The surface covered by the binder was a patchwork of strands, loops and helical turns, mixing aromatic and aliphatic side chains with polar ones. It belonged to an FKBP-type peptidyl-prolyl cis-trans isomerase from Saccharicrinis aurantiacus, possibly a single domain of that protein. Every structure and effect on binding here came from computation rather than experiment.

The target sequence: MKLRGLLTPLFFTLLTVGIFTSCKKDTPNNPWDDYDLEEQLKIDAKIIEDYIAENDIDAENVAVENSEGEAVETGIYVAVTDSSHSEVYPNSDSLVEVKYKGYFTNGDVFEDTGDESIKFLLGQVIVGWRIGFTAVAEGDKATIIIPSPYAYGPVGAGPIGPNEVIIFDVELIKVSNGNISDL

The starting 71-residue minibinder: MLLALRYMLSNIEKWRSLSLEDLRRLVRYFAERADDEDIEELRRRIEEAFGDEEEKRRAALEVVEEVAAAR

Modelled complex:
């Protein structure tokens, strides 16, 4: 029978609420707890709009069609910086061959392919790439600016912290129609 | 391994619909670009995603071991 701690007279005194309040801090550190997607998109939109204005970037907010046929802006921004004038665009299931440099709004680089190209299946990468590359033609150089929910979100990845806006300077070398045999 | 490739690996469930030939090709592409830690992660994810598909699991792991042995 172990109610003696409760009998502290007095009880409890100290017991008090303070102690119990302390012990009640057992909320797990799940980054998705209390995550508000709509609020985070507003925060990131401000960051991106300020970045674009500060750097004089001629970027377009990419829109996708919703289930009602309406064009809805995603908050993913693309600026074609050197047009190939190609009419070949990837779709969301394409295999693409890309060179890229990924960086933060402060200019710190987290990943750079250099002169080496890499192939990706767009259907299996972050949403910001899947949607952003639909605005990039084969042979283009472009800048893709991605709000955190369409990148690595509240979890992050490696050098990318939670809720980070990330930017890619890309060169789209080749588009293939999602055929893994081209790997 | 690049972050974008690692993200593709997190979608390994989508590889379950591939033919054996395409699965081997994709696994080889990843394994050739993996360091030792990435190889162990690739092995673990293959076992997890293909636990119920013995033929595909065996084929994929065989490629991982072939690439690892060639180092």
């Amino acid at each position: 029978m172990k109610l003696r701690g409760l009998l502290t007279p007095l009880f409890f005194t100290l017991l008090t609420v303070g102690i119990f309040t302390s012990c009640k801090k057992d909320t797990p550190n799940n980054p998705w707890d209390d995550y508000d997607l709509e609020e985070q998109l507003k925060i990131d939109a401000k960051i991106i709009e300020d970045y674009i204005a500060e750097n004089d970037i001629d970027a377009e907010n990419v829109a996708v069609e919703n289930s009602e046929g309406e064009a809805v802006e995603t908050g993913i921004y693309v600026a074609v910086t050197d047009s190939s004038h190609s009419e070949v665009y990837p779709n969301s299931d394409s295999l693409v061959e890309v060179k890229y440099k990924g960086y933060f709004t402060n200019g710190d680089v987290f990943e750079d392919t250099g002169d080496e190209s890499i192939k990706f299946l767009l259907g299996q990468v972050i949403v910001g790439w899947r949607i952003g590359f639909t605005a990039v033609a084969e042979g283009d150089k472009a800048t893709i600016i991605i709000p955190s929910p369409y990148a690595y979100g509240p979890v992050g990845a490696g050098p990318i912290g939670p809720n980070e806006v990330i930017i890619f300077d890309v060169e789209l070398i080749k588009v293939s129609n999602g055929n893994i045999s081209d790997l | 391994m690049l972050l974008a490739l690692r993200y593709m690996l997190s979608n390994i469930e989508k590889w379950r619909s591939l033919s054996l030939e395409d699965l081997r090709r994709l696994v080889r592409y990843f394994a050739e670009r993996a360091d030792d830690e990435d190889i162990e992660e690739l092995r673990r994810r293959i076992e997890e995603a293909f636990g119920d598909e013995e033929e595909k699991r065996r084929a994929a792991l065989e490629v991982v071991e072939e690439v690892a042995a060639a180092r």

The binder met the target through its first two helices and neighbouring loops. Each step introduced mutations into the best design so far, the template, and was compared with it.

The first step examined L2R, in the binder's N-terminal loop, and predicted a gain in binding. Leucine had rested against the target's Glu111 and Ile118. Arginine kept both, reached Thr113 and hydrogen-bonded to the backbone of Asp112, although the binder's next three residues each gave up some packing. A long, positive side chain plausibly suited this acidic stretch, and L2R entered the template.

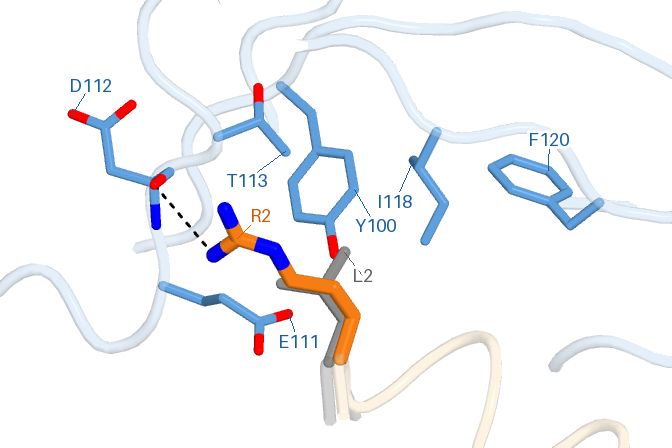
L2R near the target's Glu111, Asp112, Thr113 and Ile118, with the old side chain gray, the new one orange and target residues blue. These views use one predicted model apiece and draw its polar contacts as dashes; some don't hold up in repeat predictions, and the text doesn't count them.

The L3Y variant was predicted to lose much of its affinity. Leu3, in the first helix, had nestled among the target's Phe110, Glu111, Ala157 and Ile160, with a backbone hydrogen bond to Glu111. Tyrosine yielded no reliable complex, perhaps because this pocket was particular about shape.

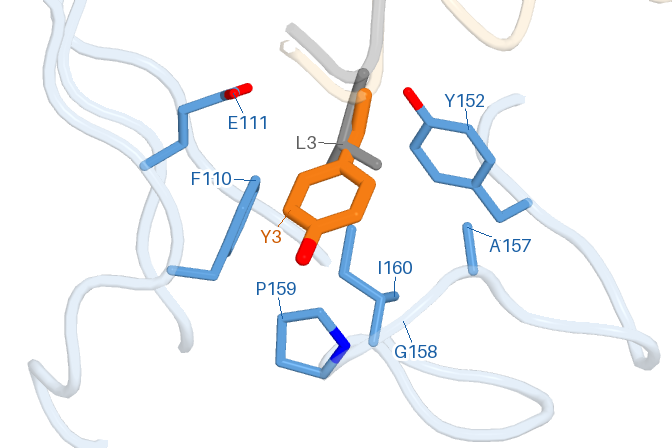
L3Y among the target's Phe110, Glu111, Ala157 and Ile160.

With Y29E in the second helix, the binder's engagement was expected to be severely impaired. Tyr29 had hydrogen-bonded to the backbone of the target's Lys119 and lain against that residue and Leu183. Glutamate left the binder without a convincing placement, suggesting that a charge complementary to lysine could not replace the ring and hydroxyl.

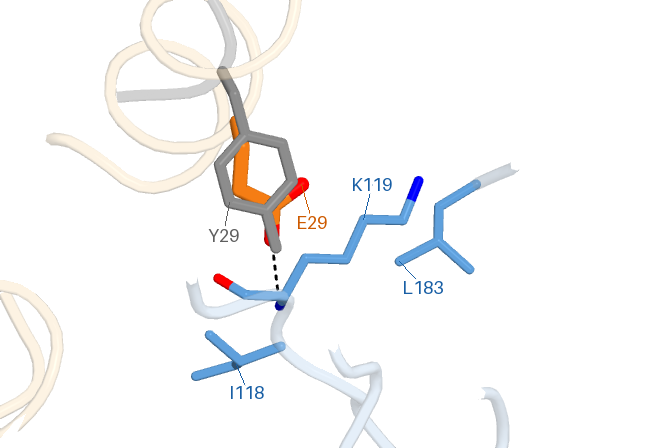
Y29E beside the target's Ile118, Lys119 and Leu183.

The computed effect of L3Q, M8E, K14M and Y29K together was strongly unfavorable. Besides altering Leu3 and Tyr29, this step put a charge where Met8 had touched the target's Phe120, Leu121, Gln124 and Val125, and removed the amine of Lys14, which had bonded to the Gly123 backbone. No dependable pose emerged, and no single mutation could be blamed.

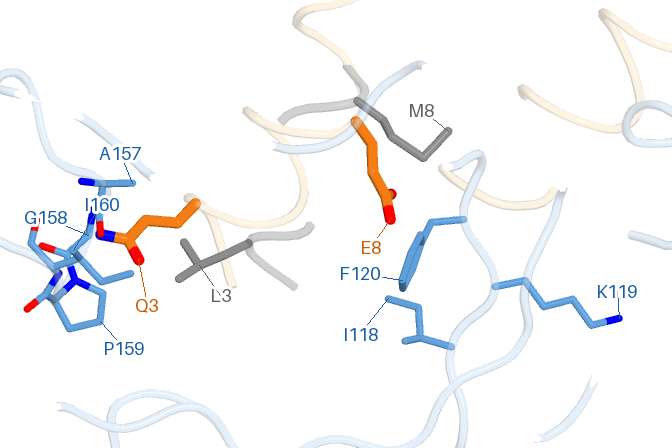
L3Q and M8E superposed on the template's pose, near the target's Phe120, Ala157, Pro159 and Ile160.

R2K left predicted binding about level with the template. Lysine retained the contacts with the target's Glu111, Thr113 and Ile118 but not the hydrogen bond to Asp112. Length and positive charge therefore seemed to matter more than that bond. Arginine stayed.

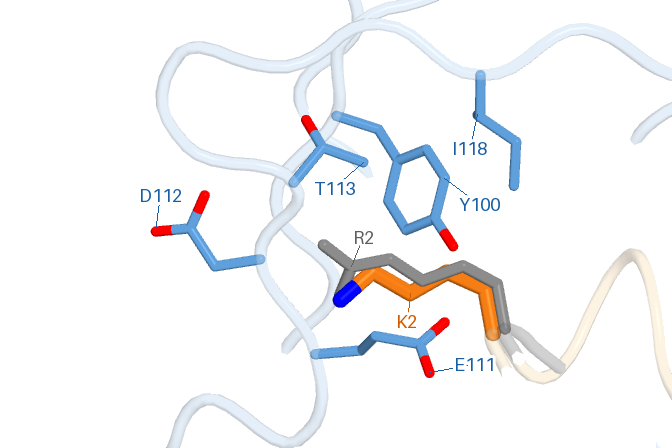
R2K beside the target's Glu111, Asp112, Thr113 and Ile118.

When R2W, K14E, L18I and L23D were examined together, the prediction was a large loss. The binder gave up its positive charge beside the target's Glu111, reversed the charge facing Gly123 and reshaped the loop residue touching Ile180. Leu23 had made no persistent target contact, though aspartate there might have disturbed the binder's own fold. With no credible complex, these possibilities could not be separated.

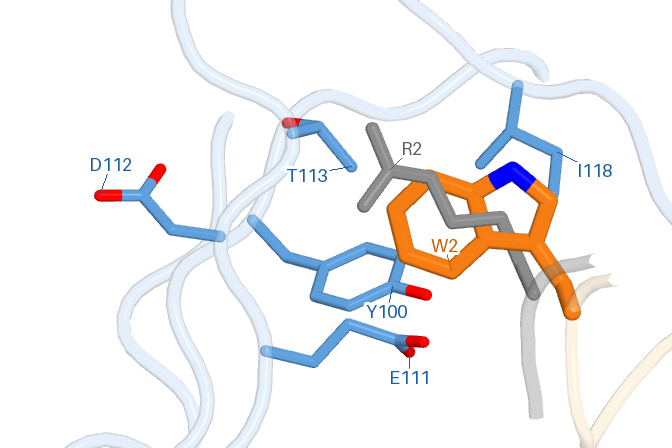
R2W superposed on the template's pose, near the target's Glu111, Asp112, Thr113 and Ile118.

The M8R variant lost heavily in predicted affinity and could not be placed with confidence. Methionine had lain in the first helix against the target's Phe120, Leu121, Gln124 and Val125, a mostly nonpolar patch where a charged group would probably be costly to bury.

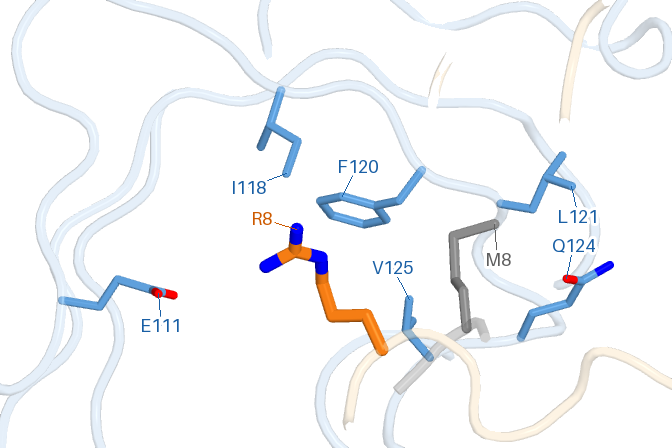
M8R superposed on the template's pose, near the target's Phe120, Leu121, Gln124 and Val125.

With M8P, engagement was also expected to be badly impaired, and the pose was again uncertain. Proline lacked methionine's reach toward the same patch and, having no backbone amide hydrogen, could also have distorted the helix.

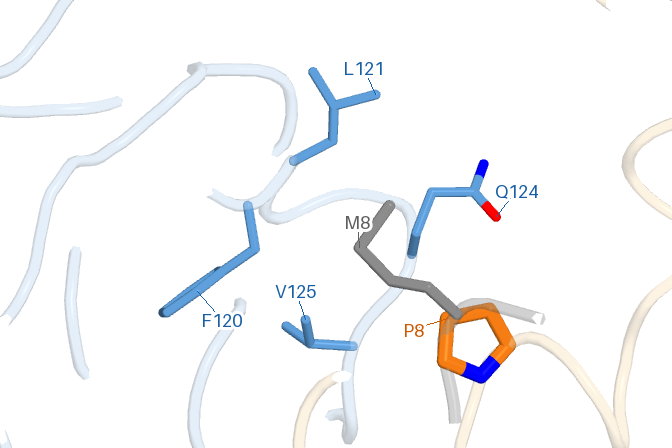
M8P facing the target's Phe120, Leu121, Gln124 and Val125.

For M8A, the computed effect was strongly unfavorable. A complex was still modelled, but alanine touched only the target's Gln124, to which it made a backbone hydrogen bond. Contacts with Phe120, Leu121 and Val125 vanished, as did the bond from the binder's Lys14 to Gly123, and new packing elsewhere did not compensate. Since alanine is uncharged and suits helices, the common problem at position 8 appeared to be the loss of methionine's nonpolar packing.

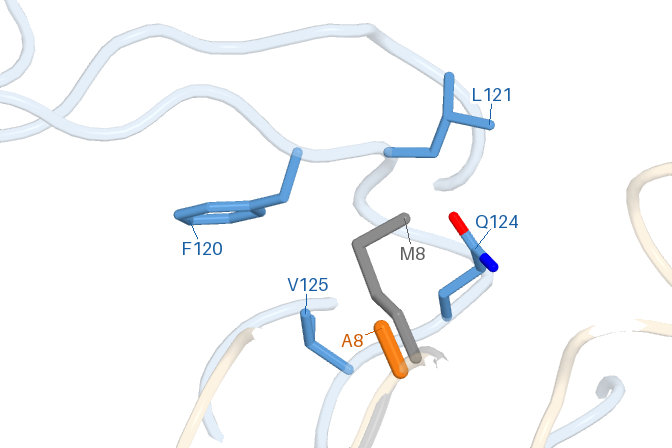
M8A facing the target's Phe120, Leu121, Gln124 and Val125.

A4M, in the first helix, raised predicted binding above the template's. Alanine had touched only the target's Trp129, whereas methionine also reached Phe120, Val125 and Ile126. Elsewhere, the binder's Leu3 and Leu5 recovered their contacts with Pro159 and Phe120, and Leu26 met Leu121. The flexible side chain apparently filled a hydrophobic hollow that alanine had left largely empty. A4M joined L2R in the template.

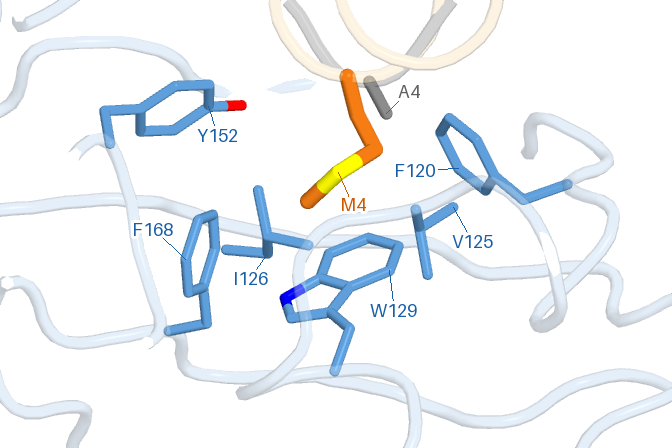
A4M among the target's Phe120, Val125, Ile126 and Trp129.

Examining N11Q, further along that helix, gave predicted parity with the template. Asparagine had hydrogen-bonded to the backbone of the target's Gln124, while the longer glutamine simply leaned on that residue. The exchange seemed an even one, and the template was unchanged.

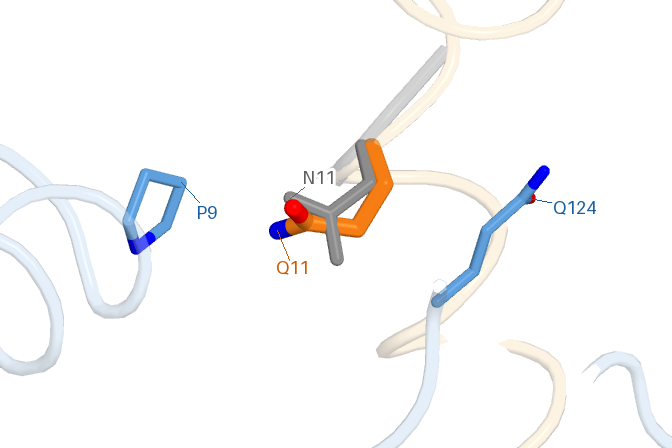
N11Q near the target's Gln124 and Pro9.

The variant carrying L5F, Y7F, N11L and L18K suffered a large drop in predicted affinity. Phe5 still met the target's Ile118 and Phe120, Phe7 still met Gln124, Val125, Ile126 and Tyr152, and Lys18 still touched Ile180. Leu11 traded a hydrogen bond for packing on Gln124 and, like Phe7, picked up the target's Leu14. The binder's Leu3 lost its packing against Glu111, and Met8 slipped off Leu121. These modest shifts did not readily explain so large a loss.

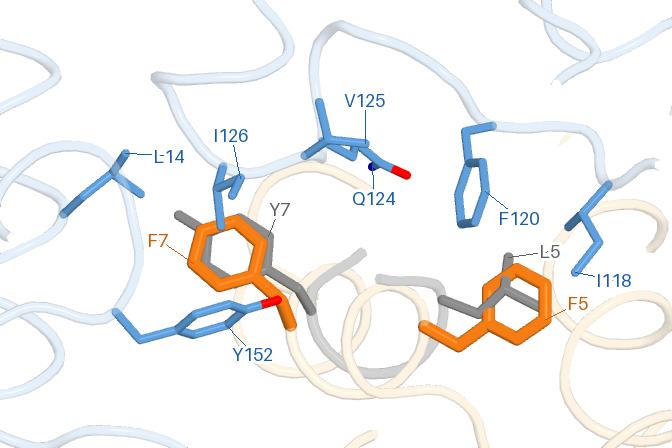
Y7F and L5F near the target's Ile118, Phe120, Val125, Ile126 and Tyr152.

With E13Q, engagement was expected to be preserved. Neither side chain at this first-helix position made lasting contact with the target, which probably explained why removing the charge mattered little. The template kept glutamate.

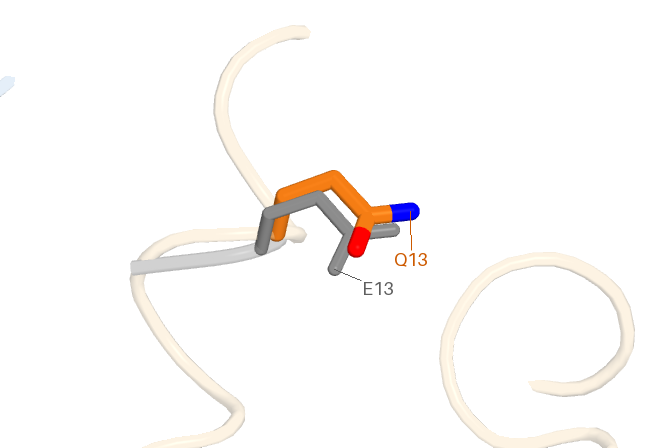
E13Q, with no target residue close enough to draw.

The computed effect of W15F, also in the first helix, was unfavorable. Tryptophan had hydrogen-bonded to the target's Gln124. Phenylalanine, lacking the indole nitrogen, could only rest against Gln124 and Leu121. The binder's Asn11 and Lys14 also lost their bonds to the backbone of this target loop, so tryptophan may have steadied a small polar network.

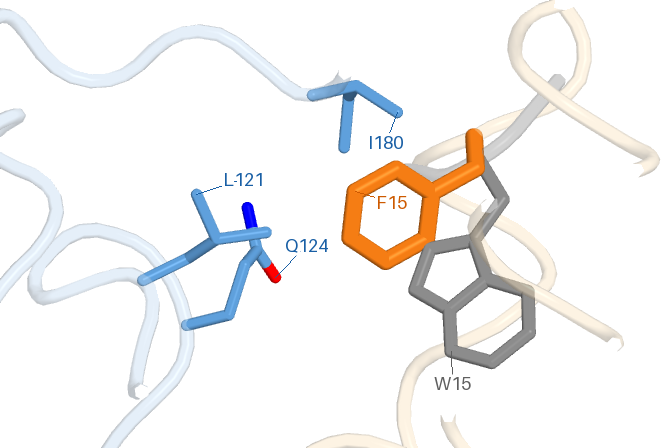
W15F near the target's Leu121, Gln124 and Ile180.

R2M, L3K, L5I and N11Y together sent predicted binding far below the template's, with no trustworthy pose. Methionine gave up the salt bridge that Arg2 by now made with the target's Glu116, and lysine brought a charge into the pocket around Phe110 and Ile160. The other mutations altered residues facing Phe120 and Gln124, and any of the four could have contributed.

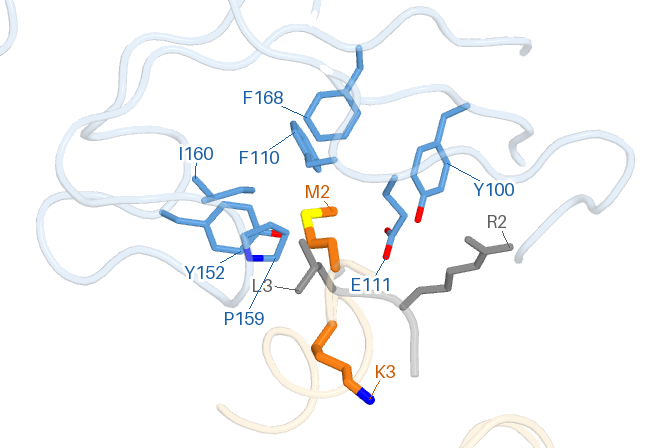
R2M and L3K superposed on the template's pose, near the target's Phe110, Glu111, Pro159 and Ile160.

The next step examined L3I, M4F, Y7F and L26N, and predicted a large loss. It placed a β-branched residue in the Leu3 pocket and a rigid ring in the hollow by the target's Trp129, and removed the hydroxyl of Tyr7. It also made a polar residue of Leu26, which had touched the target's Leu121, Ile180 and Leu183. No reliable complex emerged to show which mattered.

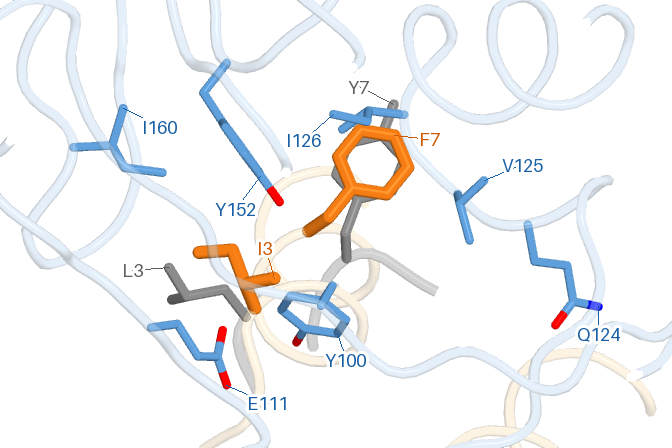
L3I and Y7F near the target's Glu111, Val125, Ile126, Tyr152 and Ile160.

The variant with N11A, D22S, R25L and Y29F was predicted to lose much of its affinity and found no secure placement. Asn11 and Tyr29 lost the groups able to bond to the target's backbone at Gln124 and Lys119, while Asp22 and Arg25, both against Ile180, were shortened and neutralized. Keeping a ring at position 29 was not enough in this company, though the hydroxyl's role was not isolated.

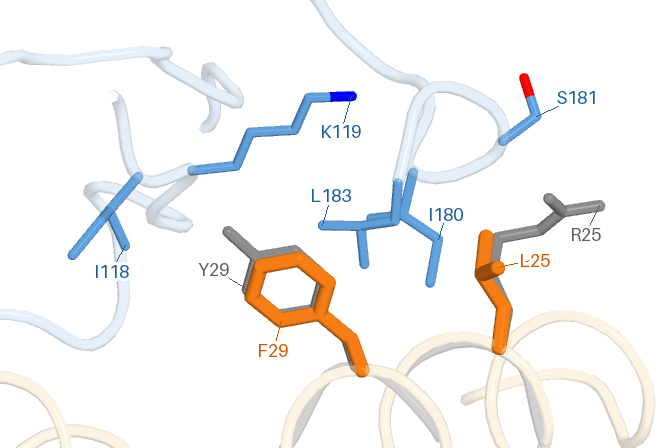
Y29F and R25L superposed on the template's pose, near the target's Lys119, Ile180, Ser181 and Leu183.

With N11Q, E13Q, L18Y and E53Q, engagement was expected to be enhanced. In the loop between the first two helices, Tyr18 kept leucine's contact with the target's Ile180 and added a hydrogen bond to Gln124. Gln11 again swapped its bond for packing, Gln13 and Gln53 stayed clear of the target, and the binder's Leu26 lost touch with Leu121. Since N11Q and E13Q had each been neutral alone, tyrosine was a plausible contributor, but it was never separated from E53Q or the combination. All four mutations were kept.

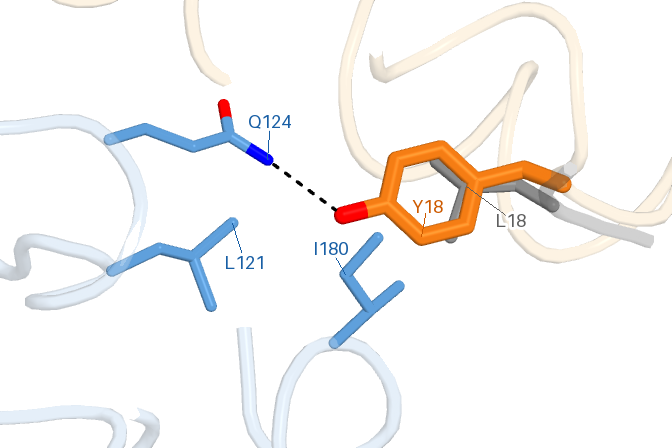
L18Y near the target's Leu121, Gln124 and Ile180.

That variant was the best design of the run. It carried L2R, A4M, N11Q, E13Q, L18Y and E53Q, had a confidently modelled interface and was predicted to bind far better than the starting design.

Its sequence: MRLMLRYMLSQIQKWRSYSLEDLRRLVRYFAERADDEDIEELRRRIEEAFGDQEEKRRAALEVVEEVAAAR

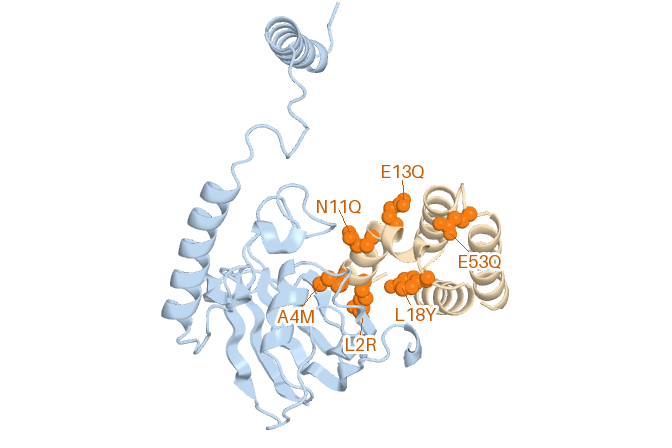
The whole final complex, with the target pale blue, the binder pale orange and side chains that differ from the start as orange spheres.

Overall, the predictions favored a first helix with well-fitted nonpolar side chains: Leu3 against the target's Phe110 and Ile160, Met4 reaching Trp129, and Met8 covering Phe120, Leu121 and Val125. Leu5 and Tyr7 flanked these, though neither was changed alone. Around this core they favored a long, positive residue at binder position 2 beside the acidic stretch, Trp15 bonding to the target's Gln124, and Tyr29 against Lys119 and Leu183. Tyr18, spanning the target's Gln124 and Ile180, was favored as part of a combination, and binder positions 11 and 13 tolerated glutamine. The changes to avoid, by these predictions, were tyrosine at position 3, alanine at position 4, a small, charged or helix-breaking residue at position 8, phenylalanine at position 15 and glutamate at position 29.